# Mutating a minibinder against ThiS

A histidine on a helix marks one side of a binding site on the thiamine biosynthesis protein ThiS from Cytophagales. Nearby lie nonpolar strand residues and loops with exposed backbone groups.

Target sequence: MEIHINQNTYSFDASKTIDEVLEVLDLPRHKGVAIAVNNAVVPQHQWASYDLKNADKVLLIKASAGG

Starting minibinder, 93 residues: SDGYVVARVDGKNIRIDVKTLAALLEGMTGDPNITEEKAIRIGKRWMKNHRPSSKEQLREMASQGVPGVRELTENDDFSIDNLPPNRYVDLDQ

Predicted complex (target, then binder):
């Protein structure tokens, strides 16, 4: 399974959720991050149950309240 | 309402879908229970109160093609006069 995250492509042996991919890649999962997959933003409370598919385009979005 | 807000950013109109705004706010606040009404209210407050960073973030999201965040153009049969007042915010003021 190949997943595109921003400018990079990653390969995995099995299907993974958004949460699992973020953990494996040591990517931010805390406050101030939002995620879109293909044509939709996925709210954080859905990340643990969102199954990524081959060739999904994942966009990490910085969404901070800080100025 | 039909589920979007328009923000004036550096002379351009950016449309933000309410579902997208709610998801962004969930990421900022950690609140998983943001209703459409709350997303509009808190989202407009964030946009106004966190300038210039909020304007920069909106421009960047539109440029990156974030779903539900896009610049309106002449081809988008759009008029500010047709928006409810709570669905528009002028960030250039």
């Amino acid at each position: 399974m190949e997943i595109h995250i921003n400018q990079n492509t990653y390969s995995f042996d099995a299907s993974k959720t958004i949460d699992e991919v973020l953990e494996v890649l040591d990517l931010p999962r805390h406050k101030g991050v939002a995620i879109a997959v293909n044509n939709a933003v996925v709210p954080q409370h859905q990340w643990a149950s969102y199954d990524l598919k081959n060739a999904d385009k994942v966009l990490l979005i910085k969404a901070s309240a800080g100025g | 309402s039909d589920g979007y807000v328009v923000a004036r950013v550096d002379g351009k109109n950016i449309r933000i879908d309410v579902k997208t705004l709610a998801a962004l706010l969930e990421g900022m606040t950690g609140d998983p229970n943001i209703t459409e009404e709350k997303a509009i209210r808190i989202g407009k407050r964030w946009m106004k109160n966190h300038r210039p960073s909020s304007k920069e973030q909106l421009r960047e999201m539109a440029s990156q093609g974030v779903p539900g965040v896009r610049e309106l153009t002449e081809n988008d049969d759009f008029s500010i006069d047709n928006l409810p007042p709570n669905r528009y915010v002028d960030l250039d003021q």

Every gain, loss or lack of change described here is a computational estimate, and the structures too are computed rather than measured.

At the start, Glu26 in binder helix 1 meets that histidine, His45. It lies against target Pro43, Gln44 and His45, hydrogen-bonding to the backbone of the latter two and to the histidine side chain. Binder Thr20 and Ala23 rest on target Val41, while binder Leu24 and Met28 touch target Ala63. Helices 2 and 3 and a following loop supply further contacts. Each variant is built on the baseline, the best design so far, and compared with it.

## S53Y

What does a tyrosine in place of Ser53 do in helix 3? Predicted binding is weaker. The serine only grazes target Gly66 and Gly67, and the variant cannot be placed reliably on the target, so the contacts offer no explanation. The starting design remains the baseline.

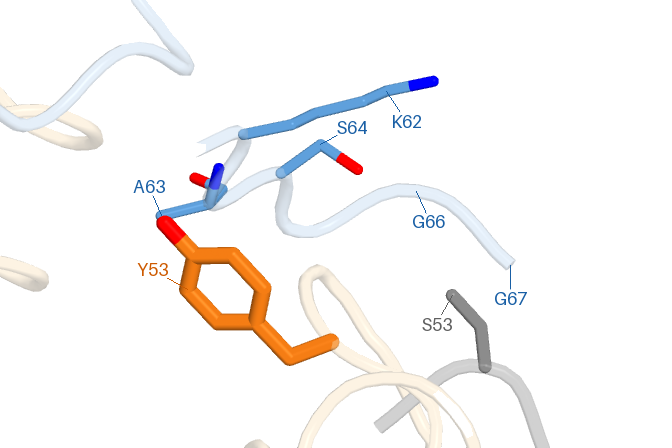
S53Y laid onto the earlier pose, with the old side chain in gray, the new one in orange and target Lys62, Ala63, Ser64, Gly66 and Gly67 in blue. These views use one predicted model apiece and draw its polar contacts as dashes; the text counts only contacts that most of the models share.

## L24I, M28F and S53Y

What if S53Y comes with L24I and M28F in helix 1? This variant is predicted to bind far more tightly, and all three mutations enter the baseline.

The binder shifts on the target. Ile24 trades the leucine's contact with target Ala63 for Ala34 and Val41. Where Met28 rested only on Ala63, Phe28 spreads across target Val33, Ala34, Ile61, Lys62 and Ala63, and its backbone hydrogen-bonds to that of Gly32. A broad, rigid ring plausibly suits this largely nonpolar patch. Tyr53 now lies along target Lys62, Ser64 and Ala65 and bonds to the Lys62 backbone.

Elsewhere, binder Gly27 and Trp46 gain hydrogen bonds to the backbones of target Val33 and Ala63, respectively, and binder His50 moves from target Ala65 to Ser64. Binder Thr20 and Pro32 lose their packing. Since S53Y alone is unfavorable, its effect appears to depend on its companions.

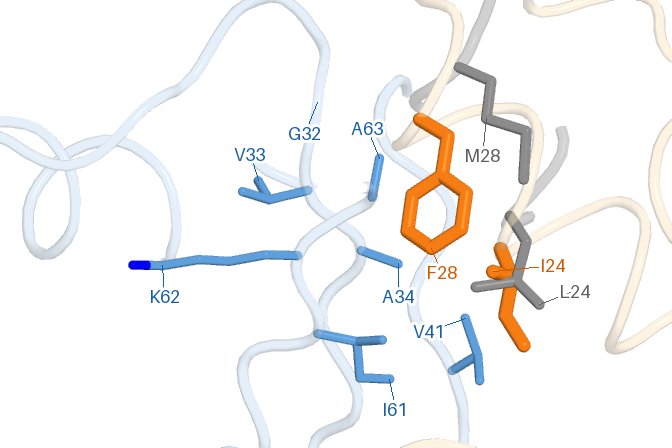
M28F and L24I with target Gly32, Val33, Ala34, Val41 and Ile61 to Ala63.

## I24V, E26D and W46M

How does the binder respond to the smaller side chains of I24V, E26D and W46M? Predicted binding is greatly reduced, and no dependable pose emerges. In helix 1, valine offers less surface to target Ala34 and Val41, and aspartate may fall short of target Gln44 and His45. In helix 2, methionine lacks the ring NH with which tryptophan can bond to the target's Ala63 backbone. Any of these could contribute.

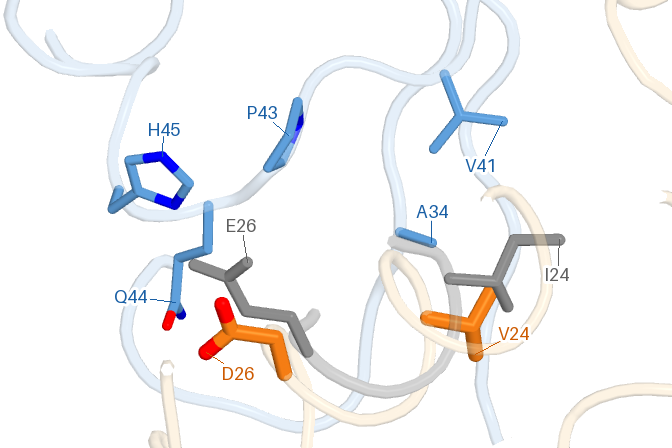
E26D and I24V laid onto the earlier pose, near target Ala34, Val41 and Pro43 to His45.

## T20W, A23V and T29E

What follows from T20W, A23V and T29E, all in helix 1? They are expected to reduce affinity sharply, leaving the binder's placement uncertain. Ala23 sits against target Val41 and Pro43, where valine may be too bulky. Thr20 and Thr29 only brush target Val41 and Lys31, respectively. Glutamate might attract that lysine, but its effect cannot be separated from the others.

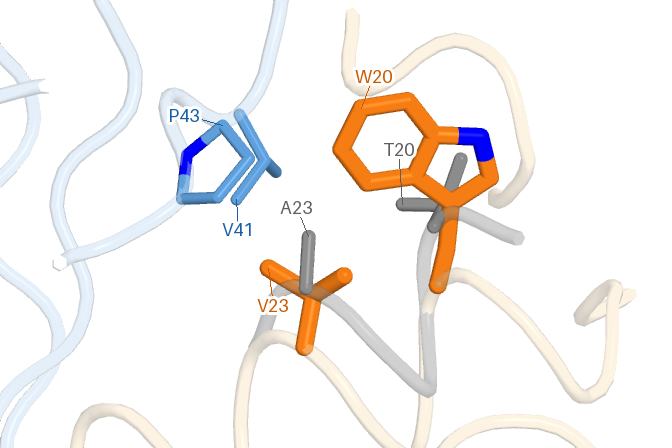
T20W and A23V laid onto the earlier pose, beside target Val41 and Pro43.

## I24Y, E26Y and Q57I

How do I24Y and E26Y in helix 1 fare alongside Q57I in helix 3? Predicted binding is much weaker, with no trustworthy pose. Tyr24 may crowd target Ala34 and Val41, while Tyr26 gives up the carboxylate suited to target Gln44 and His45. Binder Gln57 has only a glancing contact with target Ile61 to lose, though its part remains unknown.

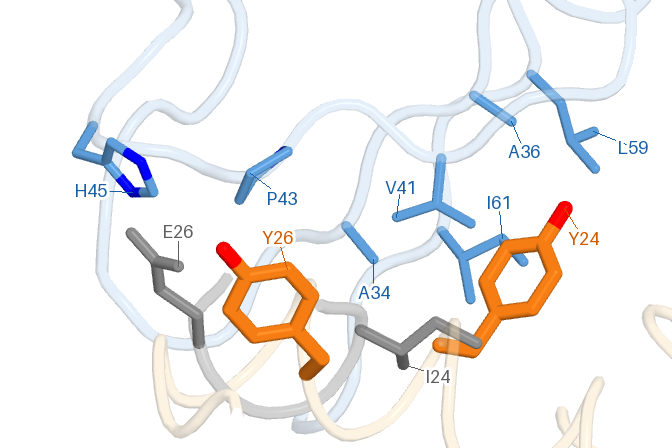
I24Y and E26Y among target residues including Ala34, Val41, Pro43 and His45.

## G30Q

What happens when G30Q adds a side chain to the loop after helix 1? The variant is predicted to bind far more weakly. Binder Gly30 skims target His30, Lys31 and Gln44, and with glutamine the complex has no clear arrangement. Glycine needs little room and allows unusual backbone angles, and either property could matter here.

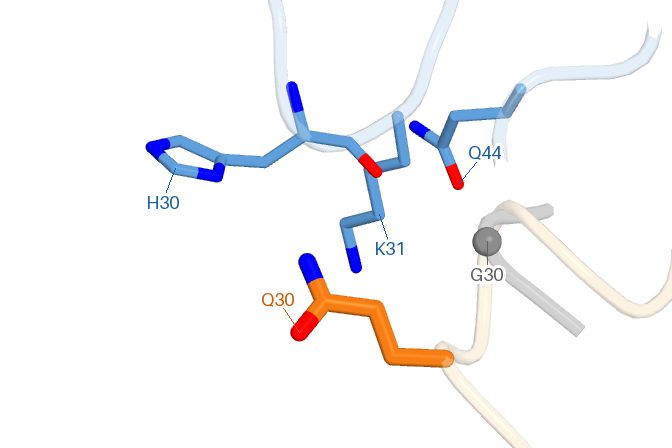
G30Q laid onto the earlier pose, near target His30, Lys31 and Gln44.

## E26N

What is the effect of E26N alone in helix 1? It is expected to reduce affinity greatly, and the pose becomes uncertain. Asparagine can form hydrogen bonds, but it is shorter than glutamate and uncharged. The bonds to target Gln44 and His45 probably need glutamate's reach, its charge or both.

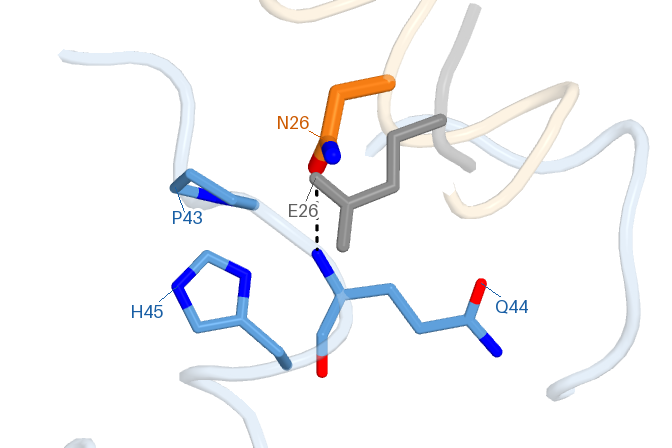
E26N beside target Pro43, Gln44 and His45.

## F28M

What if F28M restores the original methionine in helix 1? Predicted binding is far weaker, and the binder finds no convincing position. A flexible methionine probably cannot cover the target surface from Val33 and Ala34 across to Ile61 as the ring does. Phe28 stays.

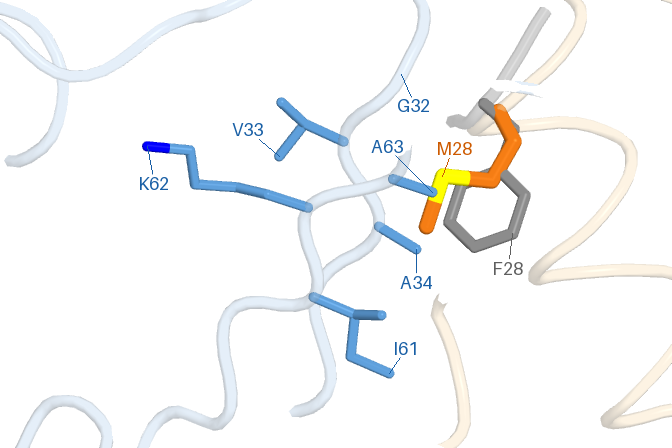
F28M with target Gly32 to Ala34 and Ile61 to Ala63.

## E26D, E60L and V66L

Where does E26D lead when joined by E60L in helix 3 and V66L in the following loop? Predicted binding is reduced. Asp26 loses the glutamate's hydrogen bonds and scarcely reaches target Pro43, from which binder Ala23 also slips.

Leu60 makes a new contact with target Leu59, and Leu66 settles against target Asn39, which the valine only brushed. Binder Trp46 gains packing with target Ala63, and binder Gln57 bonds to the target's Lys62 backbone. These additions seem not to repay the losses in helix 1, and none of the mutations is kept.

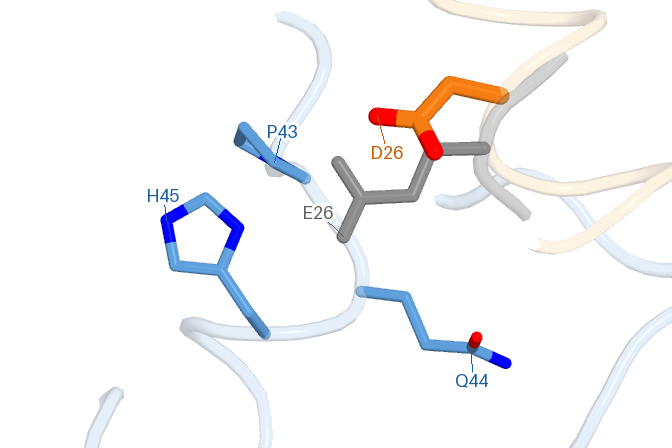
E26D beside target Pro43, Gln44 and His45.

## G30V

How does valine compare with glycine at binder loop position 30? The variant is predicted to bind much more weakly. Glycine's light contacts with target His30, Lys31 and Gln44 give way to an unresolved pose. With polar glutamine and nonpolar valine faring alike, size or backbone shape is a likelier cause than polarity.

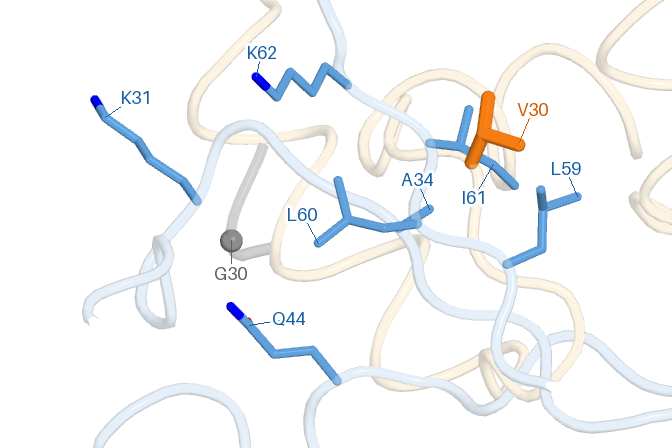
G30V laid onto the earlier pose, with target Lys31, Ala34, Gln44 and Leu59 to Lys62.

## K55A

What comes of K55A in helix 3? Predicted binding is improved, and Ala55 joins the baseline. Neither lysine nor alanine keeps a steady contact with the target, so the interface does not explain the gain. Alanine's preference for helices is one possible reason, and removal of a positive charge is another.

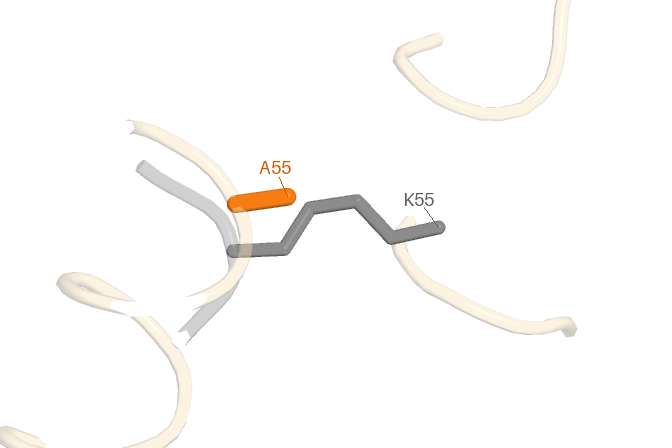
K55A, with no target residue close enough to be drawn.

## Y53S

What happens when Y53S returns serine to helix 3? Predicted binding is much weaker. Serine keeps the contact with target Ala65 but loses those with Lys62 and Ser64, including the hydrogen bond. Binder Ala23 also leaves target Pro43, and new contacts from binder Trp46 and Gln57 do not compensate. Tyrosine, unfavorable in the starting design, thus appears valuable once the pose lets it lie along this stretch of the target.

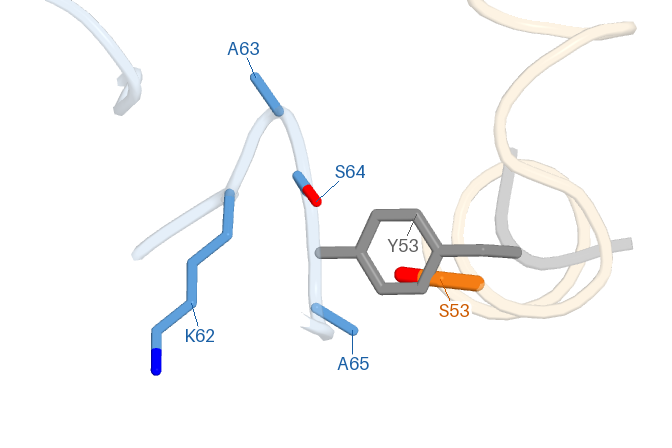
Y53S beside target Lys62, Ala63, Ser64 and Ala65.

## H50L

How does the design take H50L in helix 2? The mutation is expected to reduce affinity. Both side chains rest against target Ser64, so no lost contact accounts for the difference. Histidine may simply be a better neighbor for a polar serine.

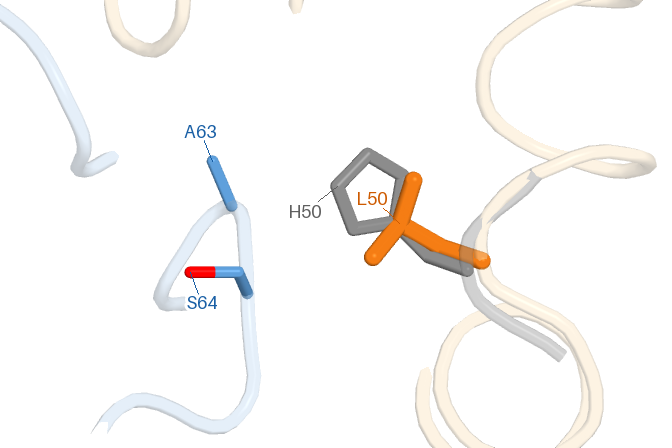
H50L near target Ala63 and Ser64.

## F28Y

What does the added hydroxyl of F28Y do in helix 1? Predicted binding is greatly reduced, with no reliable pose. Phenylalanine lies among target Val33, Ala34, Ile61 and Ala63, where a hydroxyl may lack room or a hydrogen-bond partner. An aromatic ring alone is apparently not enough.

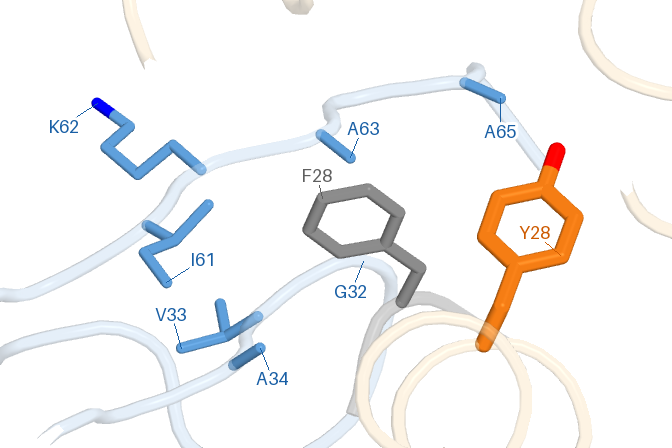
F28Y with target Gly32 to Ala34, Ile61 to Ala63 and Ala65.

## F28M with Ala55 present

How does F28M fare now that the baseline carries Ala55? Again the variant is predicted to bind far more weakly. This time it has a readable pose: Met28 touches only target Ala63 and Ser64, giving up Val33, Ala34, Ile61, Lys62 and the backbone bond to Gly32. Binder Glu26 also loses its bond to target Gln44, suggesting that the ring helps seat its neighbors.

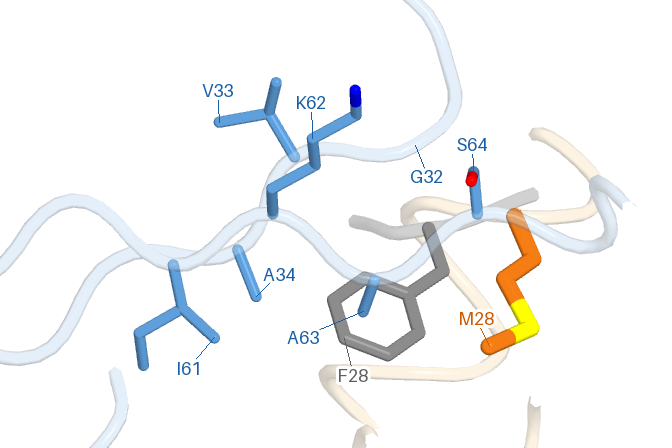
F28M with target Gly32 to Ala34 and Ile61 to Ser64.

## T20K, T29N and G30N

What do T20K, T29N and G30N do to helix 1 and its loop? Predicted binding is weaker, and the binder adopts a different pose. Asn29 bonds to the backbone of target Gln7, replacing the threonine's faint contact with Lys31, while binder Lys20 and Asn30 have no lasting partners. The result fits a preference for Gly30 without isolating it.

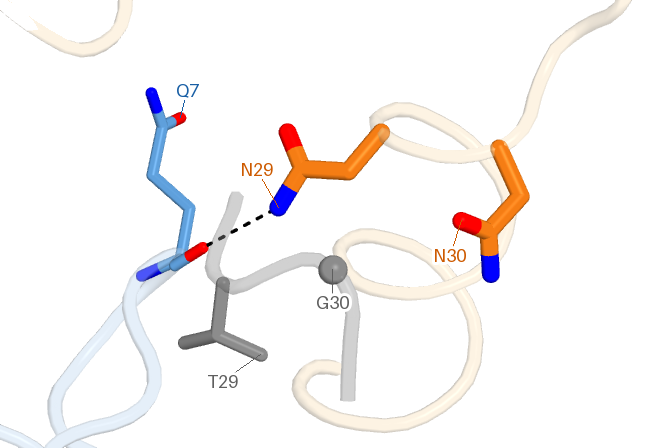
G30N and T29N near target Gln7, with the old binder laid onto the new pose.

## I24L

What changes when I24L moves a side-chain branch in helix 1? Predicted binding is reduced. Leucine keeps the contact with target Val41 but loses Ala34. Since leucine and isoleucine are isomers, shape is the likely cause, and Ile24 stays.

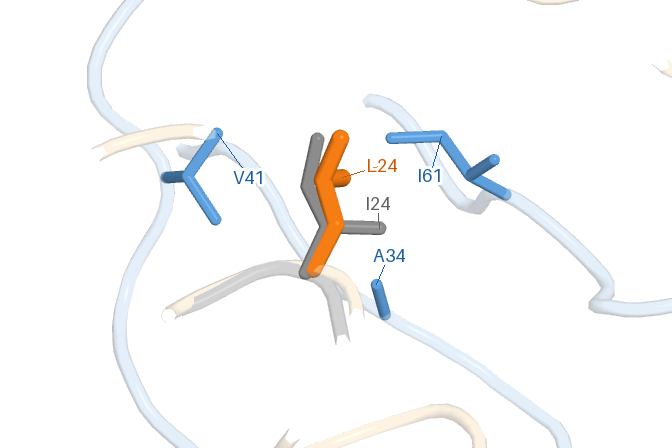
I24L with target Ala34, Val41 and Ile61.

## P67K

What does P67K do in the loop after helix 3? It is expected to enhance affinity greatly, and Lys67 enters the baseline. Proline leans against target Asn39, whereas lysine forms a backbone-to-backbone hydrogen bond with it. Proline has no backbone NH and restricts the chain, so the gain may owe more to its removal than to lysine's charge.

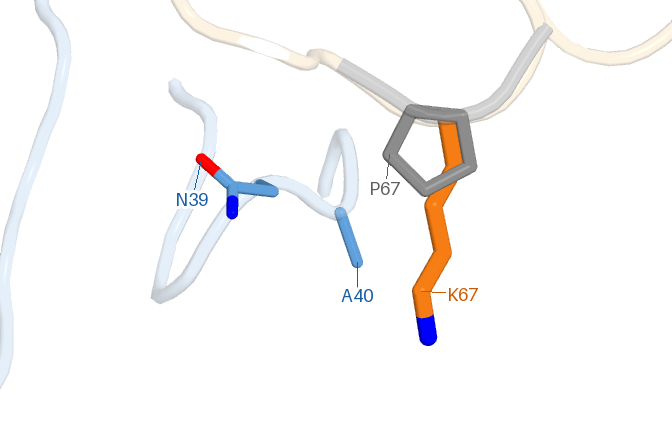
P67K beside target Asn39 and Ala40.

## The resulting design

The best design overall carries L24I, M28F, S53Y, K55A and P67K. It is predicted to bind far more tightly than the start, with a confidently modelled interface.

Final sequence: SDGYVVARVDGKNIRIDVKTLAAILEGFTGDPNITEEKAIRIGKRWMKNHRPYSAEQLREMASQGVKGVRELTENDDFSIDNLPPNRYVDLDQ

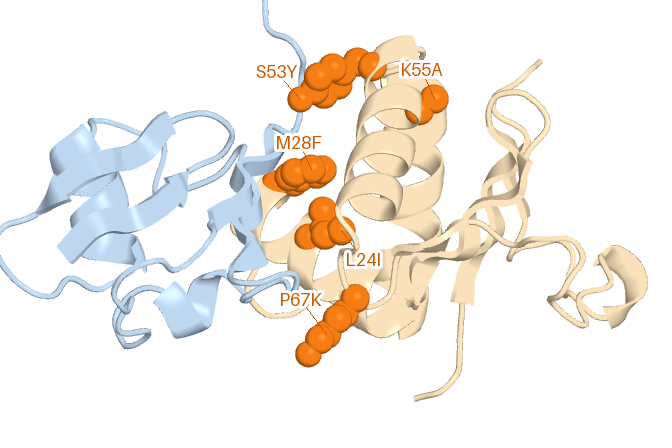
The whole final complex, with the target in pale blue, the binder in pale orange and side chains that differ from the start as orange spheres.

## What ThiS wants from a binder

The predictions favor an interface built around binder helix 1. Phenylalanine at 28 covers the target's nonpolar strands, isoleucine at 24 spans target Ala34 and Val41, and glutamate at 26 reaches target Gln44 and His45. Small residues accompany them: Ala23 against target Val41 and Pro43, Gly27 bonded to the target backbone, and Gly30 in the adjoining loop.

With that helix in place, the predictions favor tyrosine at 53 along target Lys62 to Ala65, histidine over leucine at 50, and a backbone at 67 able to bond to target Asn39. Alanine at 55 helps without steady contact. Binder Trp46, Met61 and Gln64 also meet the target, though no variant tests them alone.

The changes to avoid, by these predictions, are shortening Glu26, replacing Phe28 with methionine or tyrosine, reshaping Ile24, trimming Tyr53 to serine and giving Gly30 a side chain.